Client: Which surface of this Enterobacterales DUF1311 domain-containing protein does my antibody Fv cover?
Target: MRKKLQNMCWLLGAIAGGASAEQFGTPVSICLDNHTVPFIKTDKPAIEIVDAAYRQCEEALRQWRDERKSLPPEMVAKQDQEFHDFYVHMIEIRRKAPAGAE
Starting Fv: VH: QVQLQESGPGLVKPSETLSLTCSVSGASISNYFWIWIRQPAGKGLEWIGRFYGSDYINYNPSLRSRVTMSVDTSKNQFSLKLTSVTAADTAVYYCARGLRPVPFPSLIRYWGQGTLVTVSS VL: DIQMTQSPATLSASVGDRVSITCRASQSVYSYLAWYQQKPGKAPKLLIYKASTLQSGVPSRFSGSGSGSEFTLTISSLQPDDFAIYYCQQTLELPSTFGQGTKVEIK

This is the structural model for those sequences.
């Protein structure tokens, strides 16, 4: 039996707290953050971290691709490249940053 | 609560440099896209640019030759400079935060109060 | 750049009226369109995103419709708090661009 009752409690809590605009498209960035941020302070090359995160986040990436089906394929391909490049760059930026409160 | 506050001179002479600072409270500046937007009197909003960190920056092509953005993480502040200003640069200037780090335009939920900058002799 | 054009520039209406504002894009933005409300001396407030999705905390009298290059913001029963300037924003590509605004004022 799936945990539908636990999901109902979570959904009721989320409904009480309200859904927000930032949740649209958010699952892919949440997943990629979860699979990149823990490795920022390691010696691993940023591109290897991001490529591994892309493998872990395959379902979220597929859903984001599906949300963009109405866009021209070449536009989607450019967005995909820019999004991947952003995550590589994000790791490099955060490696330079001081250990911060957050 | 995330709060943003613009500061800087309200009057700038033509041909000089407009310089503004946004002070951020309630969030660290390091982990988000930050945005400058302006609104000339009686006109719509104009997106100036955004940045993530010190060197992932996108400028509006119409302003790219005159605009520079920078960040001071130790003060949790970021800044806008616009060179060679004219009367056309008179506007209310807003700093803002994007919702999530994405490479495309994002929705803008957190805005500063805005500061009027007048370009006049 | 994608140009956004709003109409009308000014709309005079009474409390209780149904009002509609149109936003047209110079090329298709698909559903990547947001609406903002701005009151005098204040920053804009997000109302609607992805053409028709209501932002949390926004009253249900606001609704959005449209896709491609033509979009509509509708207020089903205008309230005193709704007299403001409304802007559309395309969120498809950089630079993000906004309409010139529509002022909704008391008739």
């Amino acid at each position: 039996m799936r945990k539908k009752l636990q999901n109902m409690c979570w959904l009721l809590g989320a409904i009480a707290g309200g859904a927000s605009a930032e949740q649209f498209g958010t699952p892919v960035s949440i997943c990629l953050d979860n699979h990149t941020v823990p490795f920022i302070k390691t010696d691993k090359p940023a591109i290897e971290i991001v490529d591994a995160a892309y493998r872990q986040c395959e379902e979220a990436l597929r859903q984001w691709r599906d949300e963009r089906k109405s866009l021209p394929p070449e536009m989607v391909a450019k967005q995909d490249q820019e999004f991947h490049d952003f995550y590589v760059h994000m790791i490099e930026i955060r490696r330079k940053a001081p250990a911060g409160a957050e | 609560q995330v709060q943003l506050q613009e500061s800087g001179p309200g009057l700038v002479k033509p041909s000089e440099t407009l310089s503004l600072t946004c002070s951020v409270s309630g969030a660290s500046i390091s982990n988000y896209f930050w945005i400058w937007i302006r609104q000339p009197a009686g006109k719509g909003l104009e997106w100036i640019g955004r940045f993530y960190g010190s060197d992932y920056i996108n400028y509006n092509p119409s302003l790219r030759s005159r605009v520079t953005m920078s960040v001071d993480t130790s003060k949790n502040q970021f800044s806008l400079k616009l060179t060679s200003v004219t009367a056309a640069d008179t506007a209310v200037y807003y700093c803002a935060r994007g919702l999530r780090p994405v490479p495309f335009p994002s929705l803008i939920r957190y805005w500063g109060q805005g500061t009027l900058v007048t370009v006049s002799s | 750049d994608i140009q956004m054009t709003q109409s009308p520039a000014t709309l005079s209406a009474s409390v209780g009226d149904r009002v509609s504002i149109t936003c047209r894009a110079s090329q298709s933005v698909y559903s990547y369109l947001a609406w903002y409300q701005q009151k005098p001396g204040k920053a804009p407030k997000l109302l609607i995103y992805k053409a028709s999705t209501l932002q949390s905390g926004v009253p249900s009298r606001f609704s959005g419709s449209g896709s491609g290059s033509e979009f509509t913001l509708t207020i089903s029963s205008l309230q005193p708090d709704d007299f403001a300037i409304y802007y559309c924003q395309q969120t498809l590509e950089l630079p993000s661009t906004f309409g010139q605004g529509t002022k909704v004022e008391i008739k």

Consultant: A largely helical face. The heavy chain (HC) covers target W64, F83, F86 and M90, with D33, H89 and R94 as polar partners. The light chain (LC) covers target S70 to M75. Numbering is sequential along each chain. All structures and outcomes here are computed predictions, not assay measurements.

Client: What does HC L99Q do?

Consultant: It outperforms the start in silico and becomes the reference. This CDR-H3 position trades contact with target A21 for packing against F24, and the pose shifts. Glutamine may suit a loop with exposed backbone better than leucine does.

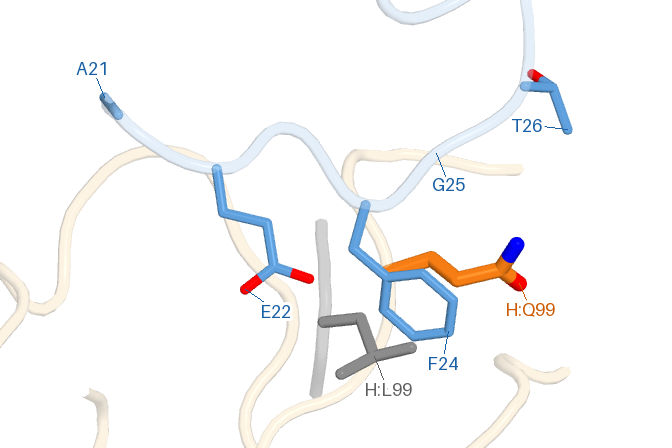
HC L99Q near target A21, F24 and T26, with the old side chain gray, the new one orange and target residues blue. Only one of the repeated predictions is pictured each time, with dashes for its possible hydrogen bonds; the text follows the consensus of the predictions, so the two can differ.

Client: And HC N31R/P105H with LC S96I?

Consultant: That round is inferior by the score, so the reference stays. In CDR-H1, HC R31 replaces a hydrogen bond to target R94 with a salt bridge to D33, but sits near R94's like charge. HC H105 reaches target F24, LC I96 has no steady contact, and HC P103 leaves target W64 and Q79 as the pose moves. No single mutation can be blamed.

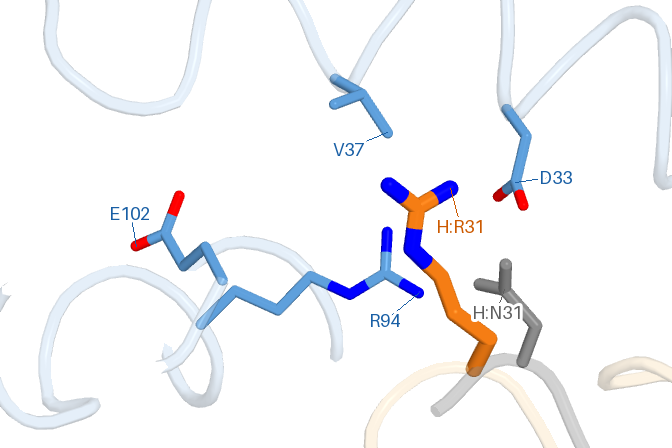
HC N31R with target D33, R94 and E102.

Client: What about LC Y49F?

Consultant: The calculation disfavors it, and it is dropped. Neither ring at this framework position touches the target steadily, so contacts don't explain the result.

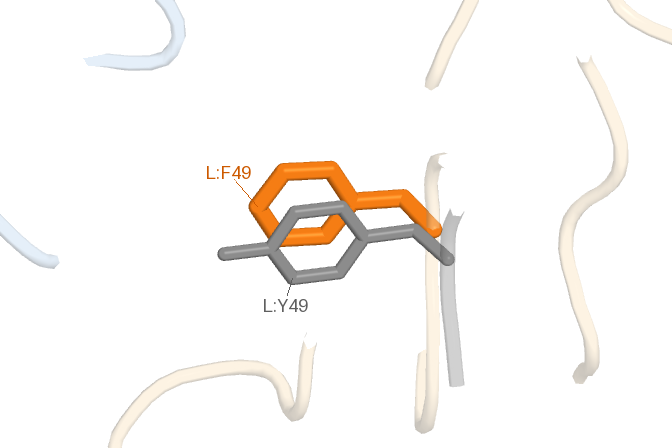
LC Y49F, with no target residue close enough to draw.

Client: How does HC P101S/P105H with LC S96I fare?

Consultant: It is superior by the score, and all three mutations enter the reference. In CDR-H3, P101 packs against target F86, whereas serine only grazes that area. HC H105 gains target F24 and R68, while LC I96 still lacks a steady partner. The pose shifts, and HC R100 gains hydrogen bonds to target S29. With P101S in place of N31R, the same two companions fare better, perhaps because serine lets the loop resettle.

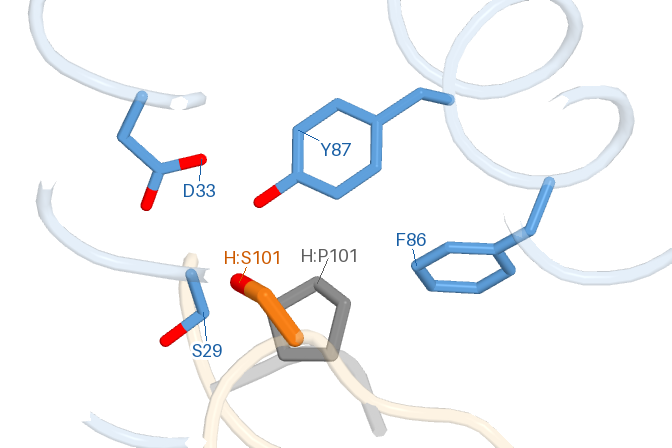
HC P101S among target S29, D33, F86 and Y87.

Client: Does HC R109A matter?

Consultant: It is level with the reference in silico and is not kept. The CDR-H3 arginine only brushes target A21 and Q23. Alanine loses that, but new contacts elsewhere, including a salt bridge from HC R97 to target E22, may compensate.

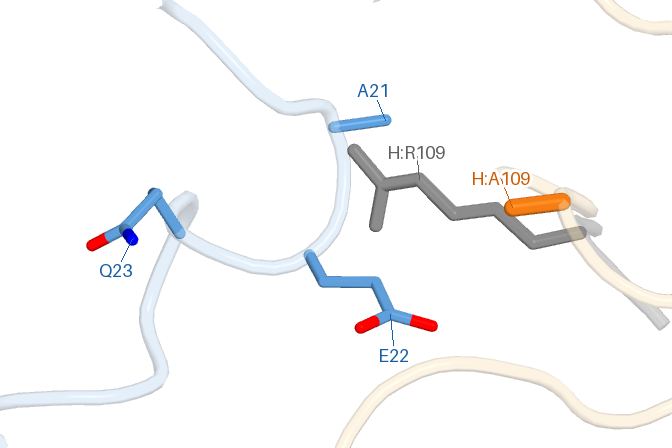
HC R109A beside target A21, E22 and Q23.

Client: And HC V102S?

Consultant: It underperforms in silico and is set aside. This CDR-H3 valine rests against target G25 and F83, and serine holds neither. The spot probably needs a nonpolar side chain.

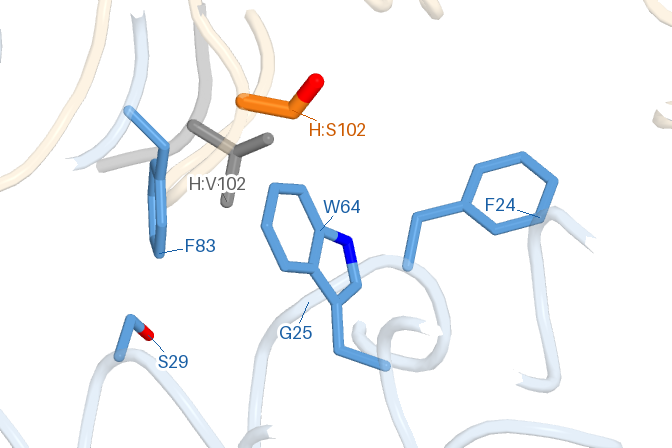
HC V102S with target G25, W64 and F83.

Client: What happens with HC L107G and LC Y30R/S31W?

Consultant: They are strongly disfavored by the calculation, with no reliable pose. In the reference, HC L107 lies against target F24. In CDR-L1, Y30 covers target L71, P72 and M75, and S31 hydrogen-bonds to target S70. Losing nonpolar packing and adding bulk could both hurt, but the effects can't be separated.

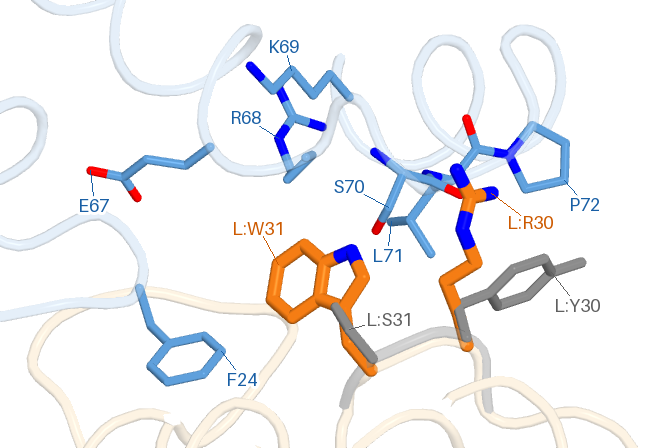
LC Y30R/S31W overlaid on the reference pose, near target S70, L71 and P72.

Client: How about HC N31R/G53P/Y56V with LC Y49F?

Consultant: This set outperforms the reference in silico and replaces it. HC R31 exchanges the hydrogen bond to target R94 for salt bridges with D33 and E102, which may offset the nearby positive charge. In CDR-H2, P53 newly grazes target M90, while V56 only skims F86 and H89, where tyrosine packs. LC position 49, by now against target Q23 and F24, adds S20. HC Q99 gains a hydrogen bond to target Q23's backbone. Both N31R and Y49F appear in earlier losing rounds, so context seems to matter, and no mutation earns individual credit.

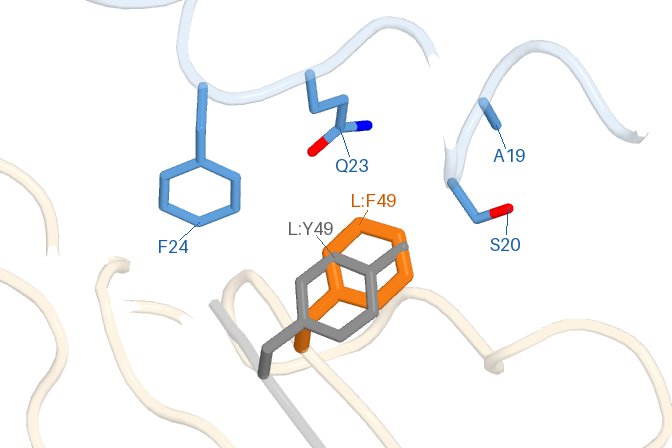
LC Y49F beside target S20, Q23 and F24.

Client: What of HC D55E/V102L with LC Y30H/F49L?

Consultant: That is far inferior by the score, and no dependable pose emerges. It alters HC D55's hydrogen bond to target H89, HC V102's fit against target G25, W64 and F83, and the LC rings facing target L71 and F24. Even conservative swaps may spoil a close fit, though the culprit is unknown.

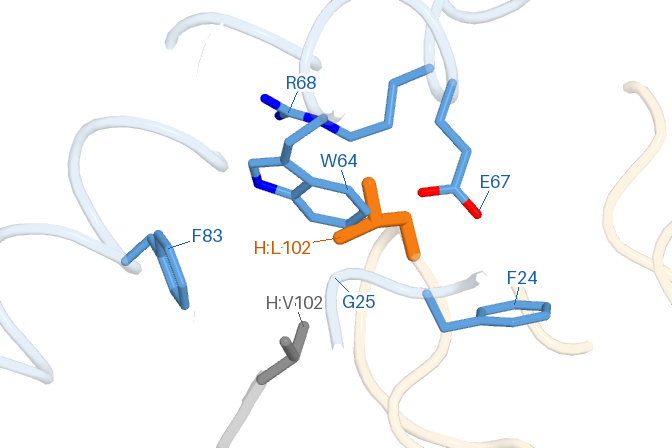
HC V102L overlaid on the reference pose, near target G25, W64 and F83.

Client: And HC F104H with LC Y32N/Q55Y?

Consultant: It underperforms by a wide margin in silico. HC F104, in CDR-H3, packs against target W64, Q79, E82 and F83. Histidine adds hydrogen bonds to Q79's backbone and E82 but loses W64. LC N32 gives up tyrosine's packing on target F24 and scarcely reaches L71, while LC position 55 stays marginal. The pose shifts, and HC D55 loses its bond to target H89. The new polar contacts apparently don't repay these losses.

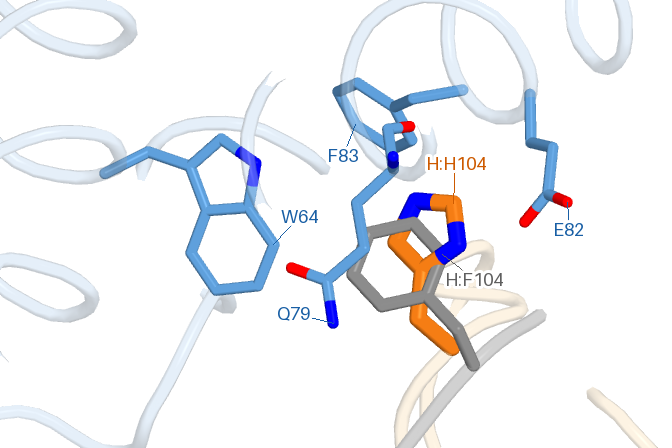
HC F104H with target W64, Q79, E82 and F83.

Client: What does HC F104K do alone?

Consultant: The calculation disfavors it heavily and finds no trustworthy pose. Although target E82 offers an opposite charge, a flexible lysine probably can't replace a flat ring against W64 and F83.

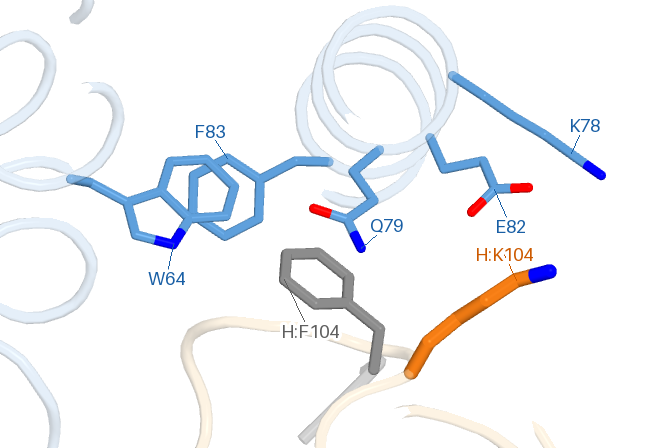
HC F104K near target W64, E82 and F83.

Client: And HC S101T/F104N with LC S31H/Y32W?

Consultant: By the score, it is much inferior. HC T101 picks up target T26, but HC N104 holds none of phenylalanine's contacts. LC W32 moves from target F24 and L71 to E67 and R68, while LC position 31 still just brushes target S70. In the shifted pose, HC R31 loses its salt bridge to target D33. This fits a need for phenylalanine at HC 104, without isolating it.

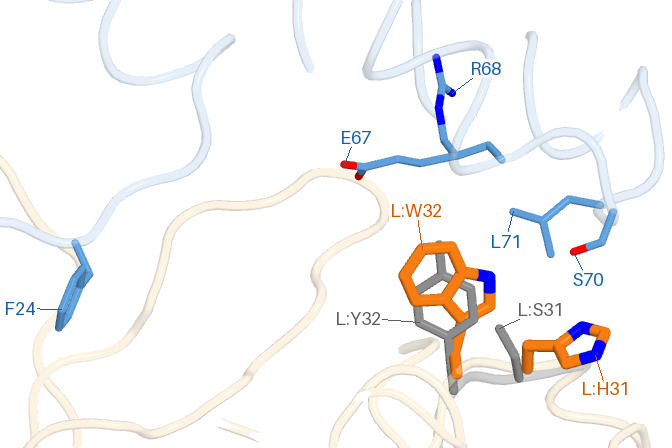
LC S31H/Y32W near target F24, E67, R68, S70 and L71.

Client: What about HC S106Q?

Consultant: The calculation neither favors nor disfavors it, so the reference stands. Neither side chain at this CDR-H3 position engages the target steadily.

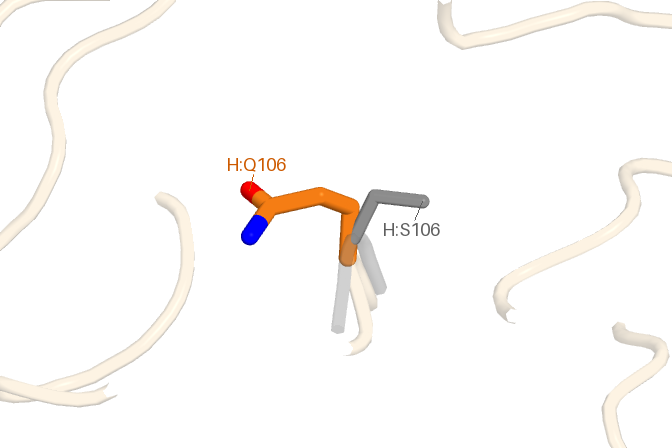
HC S106Q, with no target residue within drawing range.

Client: And LC K50G?

Consultant: It underperforms severely in silico, leaving the pose unresolved. This CDR-L2 lysine lies against target F24 and hydrogen-bonds to the backbone of E67. Glycine can do neither and may also loosen the loop.

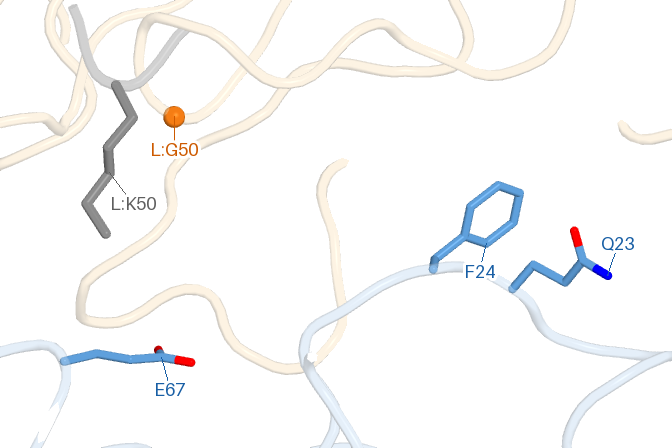
LC K50G with target Q23, F24 and E67.

Client: How does HC R31L/R100L with LC F49W/T53V fare?

Consultant: It is strongly disfavored by the calculation, again without a credible pose. Leucines cannot form the arginines' salt bridges to target D33, or HC R100's hydrogen bonds to target S29. LC W49 adds bulk beside target F24, while LC T53 has only a glancing contact with target Q23 to lose. The missing charges are a plausible but unisolated cause.

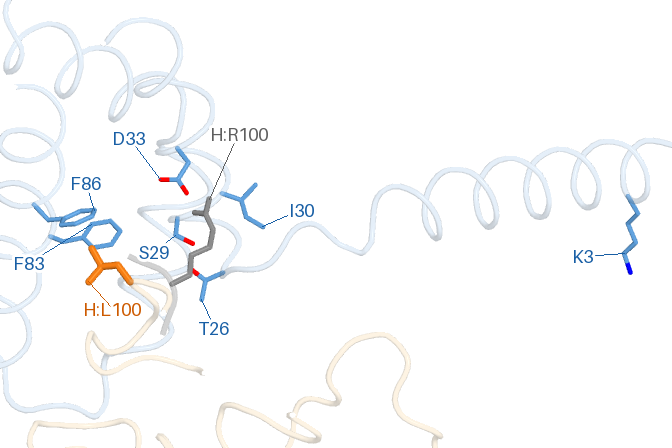
HC R100L near target S29, I30 and D33.

Client: Which design comes out best overall?

Consultant: The one carrying HC N31R/G53P/Y56V/L99Q/P101S/P105H and LC Y49F/S96I. It is far superior to the start by the score, with a confidently predicted interface.
Its sequence: VH: QVQLQESGPGLVKPSETLSLTCSVSGASISRYFWIWIRQPAGKGLEWIGRFYPSDVINYNPSLRSRVTMSVDTSKNQFSLKLTSVTAADTAVYYCARGQRSVPFHSLIRYWGQGTLVTVSS VL: DIQMTQSPATLSASVGDRVSITCRASQSVYSYLAWYQQKPGKAPKLLIFKASTLQSGVPSRFSGSGSGSEFTLTISSLQPDDFAIYYCQQTLELPITFGQGTKVEIK

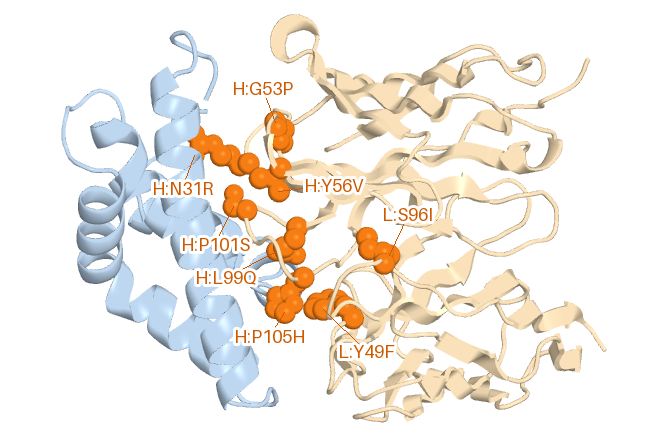
The final complex, with the target pale blue, the binder pale orange and side chains that differ from the start as orange spheres.

Client: So what does this target want from a binder?

Consultant: The predictions favor nonpolar packing on the target's aromatic patch: phenylalanine at HC 104 and valine at HC 102 against W64 and F83, with HC F33, Y52 and P103 on F86. They favor surrounding target F24 with HC H105 and L107 and LC Y32, F49 and K50, while HC Q99 hydrogen-bonds to that loop's backbone. Single mutations support HC Q99, V102 and F104 and LC K50 most directly.

On evidence from combined mutations, they also favor arginines at HC 31 and 100 facing target D33, aspartate at HC 55 for target H89, and tyrosine at LC 30 over target L71, P72 and M75.

HC 106 and 109 tolerate the changes tried. What the predictions advise against is a polar or charged replacement at HC 102 or 104, stripping the side chain from LC 50, or changing several established contacts at once.